# An antibody Fv against 7,8-dihydroneopterin aldolase

The most distinctive residue of this site is a glutamate on a helix: a negative charge with greasy side chains close by. The target is 7,8-dihydroneopterin aldolase, an enzyme of folate biosynthesis, and the binder is an antibody Fv with a heavy and a light chain. All structures and binding effects here were computed with a model; none was measured.

Target sequence: MPLISRHVFVEGLKVEAAIGVYDYEHGRTQPLIIDADIRIGLHLIKGLKDTLNYEMVGNLARDLIARGHIKLVETLAEDLAEAVLALPQAEEVRIRISKPEALADAERSGCTVVMRK

Starting binder, heavy chain then light chain: VH: QVQLVESGPALVKPTQTLTLTCSFSGFSLDIKFVGASWIRQPPGKALEWLALIIAVKLNYYSSSLKTRLTISKDTSKSQVVLTMTNMDPVDTATYYCARLFIVNSDYYGTLDLWGRGTLVTVSS VL: QPVLTQPPSASGTPGQRVTISCSGSSSNIGGNDVSWYQQVPGTAPKLLIYGDDERPSGVPDRFSGSKSATSASLAISGLQSEDEADYYCAASDPILGAPAVFGGGTKLTVL

Structure prediction before any mutation:
């Protein structure tokens, strides 16, 4: 059976970010949970250098967060998706960013974006 | 396939602002998803990294020059643009643009395709 | 002063093996991938090695890279006259906020 698709993923990546539009969200950080699913090329994998390093998702996210306060979780999700697609192996990415503290009655809420090259 | 071509050459007077463009050409390439870097080399001297852009909001600058540098993408023209303010004769160099090749544990530092370079001369 | 230290020159005769060292620190070479660039005089740099020891397509297998602790090495076996060039190591340095820092370069002469 031929290989049809290959995905690299990260689930439950925890980061702290200054994010949100409300006054009480400024001057502080809050936890975010990032899930990423990245479709990569089907070329031969001979070693670690031929695949996508899922640690890059966290690295890119933290660099984006370090740029200052972010108004919308949608913006962070779109910016992160754009940055992940700059990785040469990445063909398509699904990014979900959740704010676990945003709604008292929900485990989490947030935004999912899907972007492709 | 993909080619990078820097604008210029340029002759600039001290205190003026330098603007360089790096034009990308090649098959099916949307530079929105292409990282790029600028590097310079004074005559007879070593390579010096200047700036790097991965995404619209993800850019980096040499710490000693960061107040003078701006890097951006113009995706409609398939160009990466470098602006450097307050030019001085010590800034005379060949300026290169290069494409990022980001793999594995690399912190965005590998450059797999380089332009030919463009000479920028700063003299009064 | 370059963050990464290379010998300013190296030499060899055709057929020999030559190595070029690159010395850094835990904040750059010690924790990040090393790349090597070849610059033939009058031309732009060209990527020779990435990921410490990987060759891009089109680079002969007589070029090899290695890393130990905070030092990296480029080896050229079967030295040829066209290998006469300047060689630069590079690595990221997150402490400096620098995605790329270059060594000072090594001028390789083929005798």
């Amino acid at each position: 059976m031929p290989l049809i698709s290959r995905h690299v993923f990260v689930e439950g990546l925890k980061v702290e970010a200054a994010i949100g539009v409300y006054d009480y969200e400024h001057g502080r950080t809050q936890p975010l949970i990032i899930d990423a699913d990245i479709r990569i090329g089907l070329h031969l994998i001979k070693g670690l250098k031929d695949t996508l390093n899922y640690e890059m998702v966290g690295n890119l996210a933290r660099d984006l967060i370090a740029r200052g306060h972010i108004k919308l979780v949608e913006t962070l999700a779109e910016d992160l998706a754009e940055a992940v697609l700059a990785l040469p192996q990445a063909e398509e990415v699904r990014i979900r960013i959740s704010k676990p503290e945003a709604l008292a009655d929900a485990e989490r809420s947030g935004c999912t974006v899907v972007m492709r090259k | 396939q993909v080619q990078l071509v820097e604008s210029g050459p340029a002759l600039v007077k001290p205190t003026q602002t330098l603007t360089l463009t790096c034009s990308f050409s090649g098959f099916s390439l949307d530079i929105k998803f292409v990282g790029a870097s600028w590097i310079r080399q004074p005559p007879g001297k070593a390579l010096e990294w200047l700036a790097l852009i991965i995404a619209v909001k993800l850019n980096y600058y040499s710490s000693s020059l960061k107040t003078r540098l701006t890097i951006s993408k113009d995706t409609s023209k398939s160009q990466v643009v470098l602006t450097m303010t307050n030019m001085d004769p010590v800034d005379t160099a060949t300026y290169y643009c290069a494409r990022l090749f980001i793999v594995n544990s690399d912190y965005y530092g590998t450059l797999d395709l380089w332009g030919r370079g463009t000479l920028v001369t700063v003299s009064s | 002063q370059p963050v990464l230290t290379q010998p300013p020159s190296a030499s060899g005769t055709p057929g020999q093996r030559v190595t070029i060292s690159c010395s850094g620190s835990s904040s750059n070479i010690g924790g990040n991938d090393v790349s090597w660039y070849q610059q033939v005089p009058g031309t732009a740099p060209k990527l020779l090695i990435y990921g410490d020891d990987e060759r891009p397509s089109g680079v002969p297998d007589r070029f090899s890279g290695s890393k130990s602790a905070t030092s990296a090495s480029l080896a050229i076996s079967g030295l040829q006259s066209e290998d006469e060039a300047d060689y630069y190591c590079a690595a990221s340095d997150p402490i400096l906020g620098a995605p790329a820092v270059f060594g000072g370069g090594t001028k390789l002469t083929v005798l």

Residues are numbered sequentially along each chain, not by an antibody scheme. The glutamate is the target's E82. In the starting model, heavy K32 and F33 (CDR-H1) and A55 (CDR-H2) packed against it, and the backbone of heavy V56 hydrogen-bonded to it. F33 also touched the target's L85, M115 and K117. Further along, heavy K57 paired with the target's D79, heavy L58 and Y60 met D63, and the tip of CDR-H3 reached L87 and P88. The light chain mainly contacted K49. Each mutant below is compared with the parent, the best design up to that point.

1. The first mutant carried two mutations, heavy F33L in CDR-H1 and heavy L58N in CDR-H2. Together, these changes were predicted to hurt binding badly. F33 had packed on the target's E82, L85, M115 and K117; L33 touched A83, A86 and L87 instead. L58 had packed on D63 and L64, whereas the N58 side chain hydrogen-bonded to the backbone of A66 and packed on R67. The whole pose shifted. Both mutations gave up greasy surface, a likely factor, but the pair cannot be split. The parent stayed.

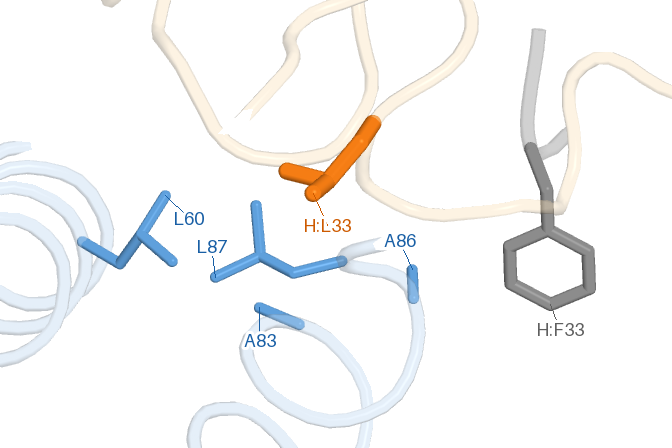
Close-up of heavy F33L, with the old binder laid onto the new pose: old side chain gray, new one orange, and target residues L60, A83, A86 and L87 blue. In every panel, a dashed line is a polar contact in that particular model; the description keeps to bonds found in a majority of the models.

2. The next mutant combined heavy L58F with heavy V103Y, in CDR-H3. Here's the takeaway for the pair: predicted binding deteriorated sharply. L58 had packed on the target's D63 and L64, while V103 had made no lasting contact. In the mutant, the model could not place either new side chain with confidence, so there are no new contacts to interpret. Both mutations add an aromatic ring, and bulk may be the problem, but this mutant alone cannot say which ring mattered. The parent stayed.

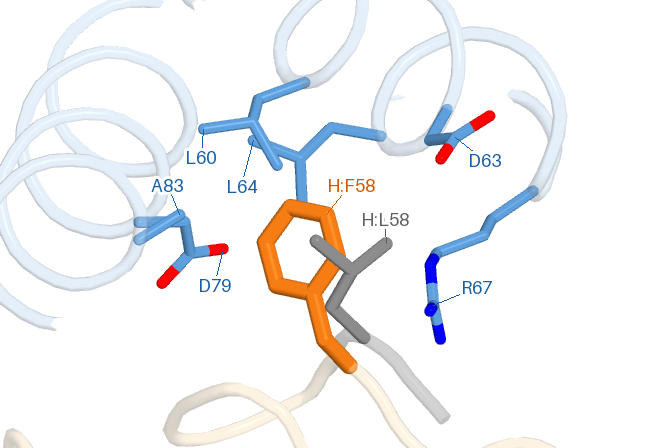
Close-up of heavy L58F with target residues L60, D63, L64, R67, D79 and A83.

3. Heavy I54L and A55W, neighbors in CDR-H2, were then applied together to the parent and yielded what was predicted to be a looser binder of the target. I54 had packed on the target's A83, and A55 on E82 and A83. Neither L54 nor W55 held a stable contact. The pose shifted, and heavy K32 and F33 both lost their packing on E82, though V56 picked up A83. The large tryptophan may not fit where an alanine sat, but the two mutations were not separated. The parent stayed.

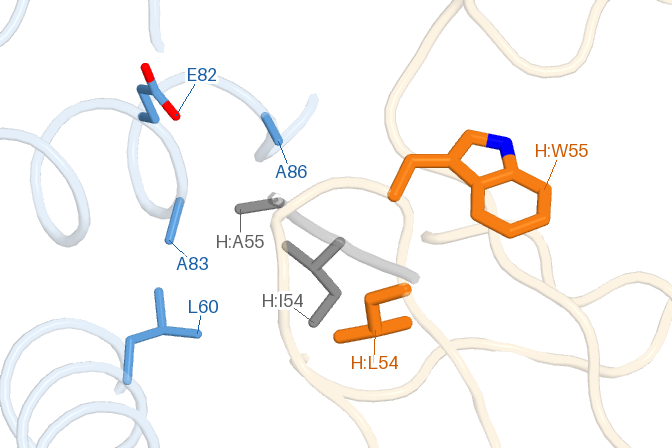
Close-up of heavy I54L and A55W with target residues L60, E82, A83 and A86.

4. This mutant paired heavy N59S in CDR-H2 with heavy F101V in CDR-H3. Relative to the parent, the pair seemed to leave predicted complex formation with the target about unaffected. N59 had hydrogen-bonded to the target's R67 through both backbone and side chain; S59 made only fleeting contact there. F101 had packed on P88, and V101 hardly reached it. Heavy Y107 gained contact with M56 and a side-chain hydrogen bond to the backbone of N59, which may have offset the losses. The parent stayed.

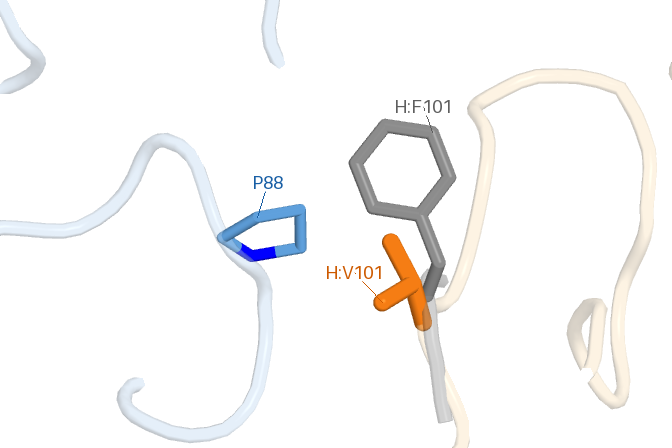
Close-up of heavy F101V with target residue P88.

5. Heavy G35P in CDR-H1 came together with light G51Q in CDR-L2. The pair appeared to improve predicted binding to the target, and this mutant became the new parent. G35 had made no lasting contact, while P35 packed on the target's A86. The backbone of light G51 had hydrogen-bonded to K49; Q51 touched K49 only now and then, but light E54 gained a salt bridge to it. Proline's added nonpolar surface beside an alanine is a plausible help, yet the gain cannot be assigned to either mutation.

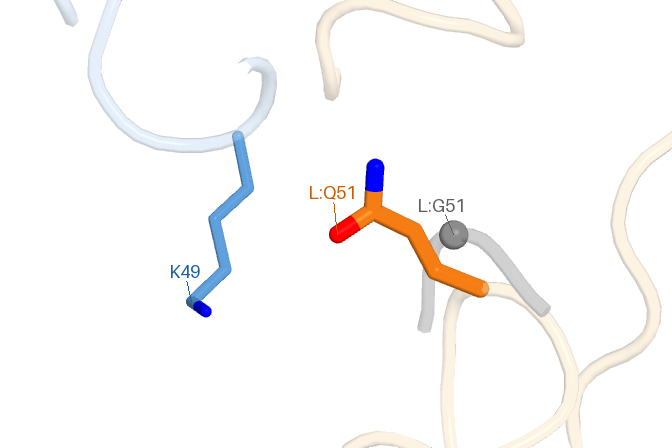
Close-up of light G51Q with target residue K49.

6. Heavy L58F was now made alone, in the new parent. The L58F change was predicted to hurt binding severely. L58 had packed on the target's D63 and L64; F58 kept L64, lost D63 and added L60 and A83. Nearby, heavy K32 gained a salt bridge with E82, while V56 lost its contacts there. More contacts from the ring did not mean a better design, probably because phenylalanine is too bulky for this spot. Here the loss belongs to L58F itself. The parent stayed.

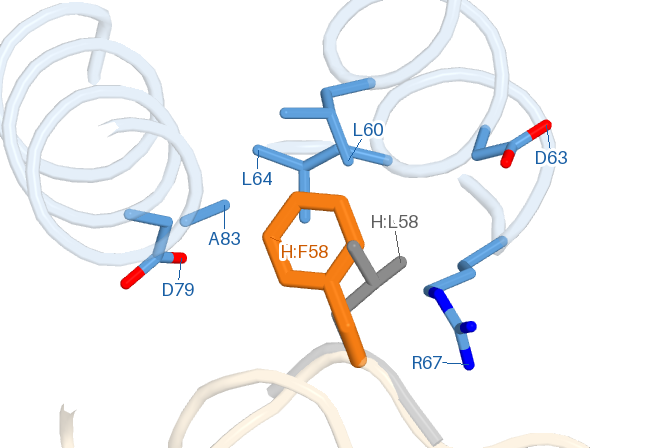
Close-up of heavy L58F with target residues L60, D63, L64, R67, D79 and A83.

7. The next mutation was heavy F33D. Here's the takeaway for F33D: binding was predicted to deteriorate greatly. F33 had packed on the target's E82, L85, M115 and K117, and D33 kept only K117. Heavy K32 also lost its packing on E82. The likely reason is that aspartate swaps a greasy ring for a negative charge in a neighborhood that already holds the negative E82; being near the positive K117 did not make up for it. The parent stayed.

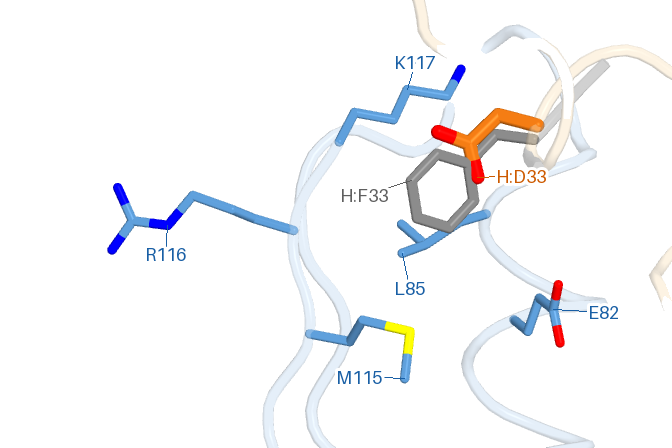
Close-up of heavy F33D with target residues E82, L85, M115, R116 and K117.

8. Light E54F, in CDR-L2 and applied to this binder, yielded a predicted binder of the target about equivalent to the parent. E54 had formed a salt bridge with the target's K49. F54 could not, but it packed on the same lysine, and light Y50 began to pack there too. Contact with the lysine's long carbon chain may have stood in for the lost charge pair. The parent stayed.

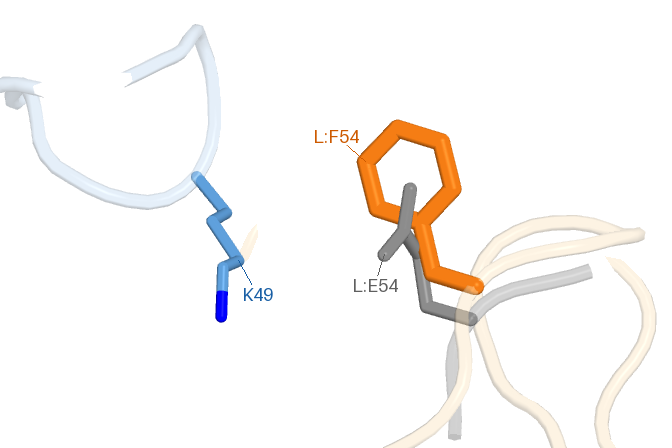
Close-up of light E54F with target residue K49.

9. Next came heavy A55G, which removes a single methyl group in CDR-H2. Relative to the parent, A55G seemed to leave predicted complex formation with the target about unaffected. A55 had packed on the target's E82 and A83, and G55 held neither. Heavy V56 also lost its contacts with E82, while I54 regained A83. So small a side chain probably contributed little. The parent stayed.

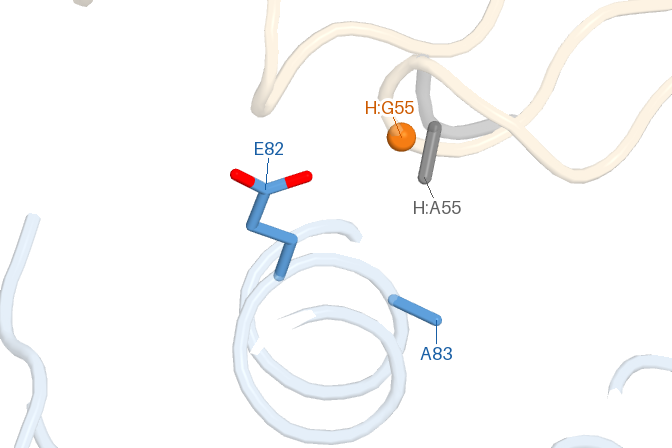
Close-up of heavy A55G with target residues E82 and A83.

10. Heavy L29T changed a greasy residue in CDR-H1 to a smaller, more polar one. L29T appeared to have almost no effect on predicted binding to the target. L29 had packed on the target's K117, and T29 did the same. The only listed loss was heavy V56's packing on E82. With the K117 contact retained, a near-neutral result is unsurprising. The parent stayed.

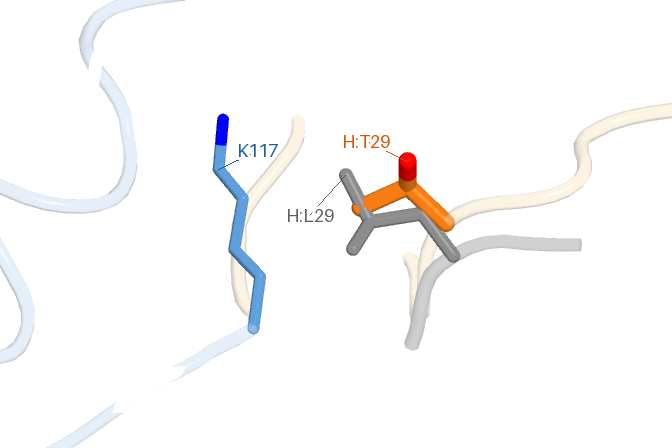
Close-up of heavy L29T with target residue K117.

11. Heavy P35W placed a large aromatic side chain in CDR-H1. The P35W change was predicted to hurt binding badly. P35 had packed on the target's A86; W35 kept that contact and added L60 and L87. Meanwhile, heavy A55 lost A83 and V56 lost E82. As with L58F, extra contacts at the mutated residue came with a poorer design, and tryptophan's size is the likeliest culprit. The parent stayed.

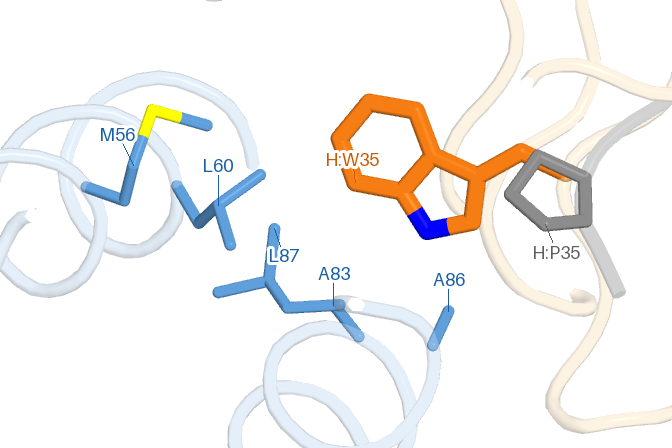
Close-up of heavy P35W with target residues M56, L60, A83, A86 and L87.

12. Heavy L29V returned to the CDR-H1 position beside K117. Here's the takeaway for L29V: predicted binding improved, and this mutant became the new parent. V29 packed on the target's K117 just as L29 had. Elsewhere, heavy K32 gained a salt bridge with E82, while V56 lost both its backbone hydrogen bond and its packing there. The contacts do not clearly explain the gain: the one at position 29 did not change, and the K32 salt bridge had also appeared in the poor L58F mutant.

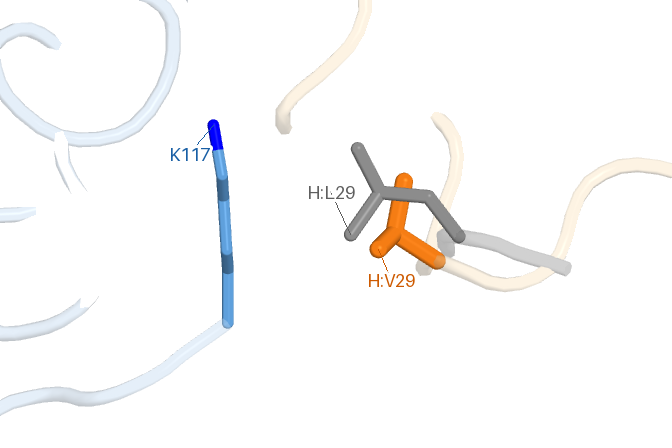
Close-up of heavy L29V with target residue K117.

13. Heavy F33N and heavy Y60R, in CDR-H1 and CDR-H2, were applied together to this binder and yielded what was predicted to be a far looser binder of the target. F33 had packed on E82, L85, M115 and K117; N33 kept L85, and its side chain hydrogen-bonded to the backbone of E82. Y60 had packed on and hydrogen-bonded to D63, and R60 formed a salt bridge with it. Heavy V29 lost K117, and N59 lost its hydrogen bonds to R67. Replacing the greasy ring at 33 with a polar group probably cost something, but Y60R's share is unknown. The parent stayed.

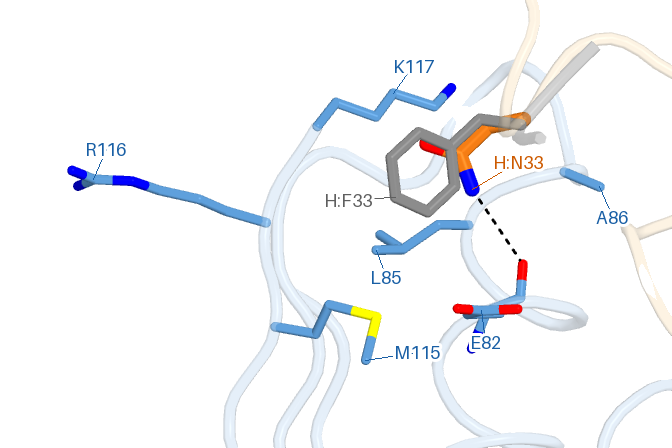
Close-up of heavy F33N with target residues E82, L85, A86, M115, R116 and K117.

14. The last mutation was heavy Y107L in CDR-H3. Relative to the parent, Y107L seemed to leave predicted complex formation with the target about unaffected. Y107 had packed on the target's M56 and N59 and hydrogen-bonded to D63. L107 kept only M56. That greasy contact may account for most of what this position offers. The parent stayed.

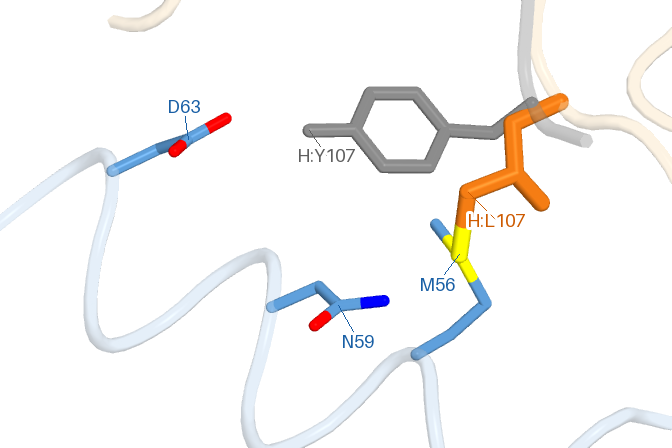
Close-up of heavy Y107L with target residues M56, N59 and D63.

The best design overall is therefore the L29V mutant, which carries heavy L29V, heavy G35P and light G51Q. It was predicted to be far better than the starting binder.

Final binder, heavy chain then light chain: VH: QVQLVESGPALVKPTQTLTLTCSFSGFSVDIKFVPASWIRQPPGKALEWLALIIAVKLNYYSSSLKTRLTISKDTSKSQVVLTMTNMDPVDTATYYCARLFIVNSDYYGTLDLWGRGTLVTVSS VL: QPVLTQPPSASGTPGQRVTISCSGSSSNIGGNDVSWYQQVPGTAPKLLIYQDDERPSGVPDRFSGSKSATSASLAISGLQSEDEADYYCAASDPILGAPAVFGGGTKLTVL

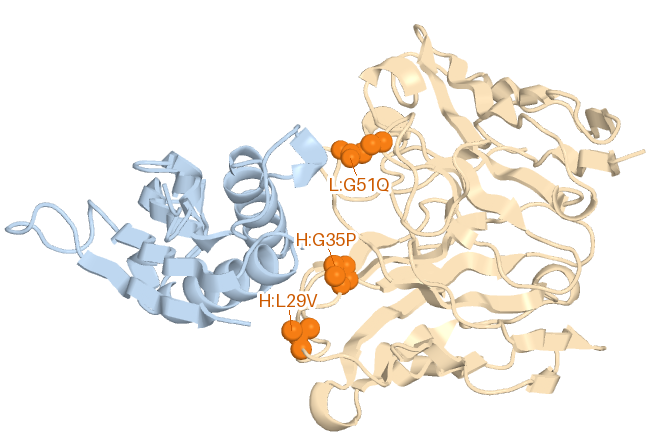
The whole final complex, with the target pale blue, the binder pale orange, and the side chains that differ from the start shown as orange spheres.

What does this target want from a binder? The predictions favor a heavy chain that does most of the work. Position 33 should stay phenylalanine, set among E82, L85, M115 and K117: aspartate alone was strongly unfavorable, and leucine and asparagine each appeared in a poor pair. Position 58 favors leucine against D63 and L64; phenylalanine alone was too much, and asparagine fared badly in a pair.

Near A86, position 35 favors something compact. Proline arrived in a favorable pair, while tryptophan was strongly unfavorable. At position 29, beside K117, valine was preferred to leucine, and threonine roughly matched leucine. Position 55 tolerates alanine or glycine; tryptophan there was seen only in an unfavorable pair.

Other positions look more forgiving. Leucine could replace Y107, phenylalanine could replace light E54 against K49, and the N59S and F101V pair cost little. Heavy K32 and K57 suit the acidic E82 and D79 by charge, though neither was mutated. Above all, the predictions advise against putting bulky aromatics at 35 or 58, or a negative charge at 33, and against judging a mutation by its number of new contacts.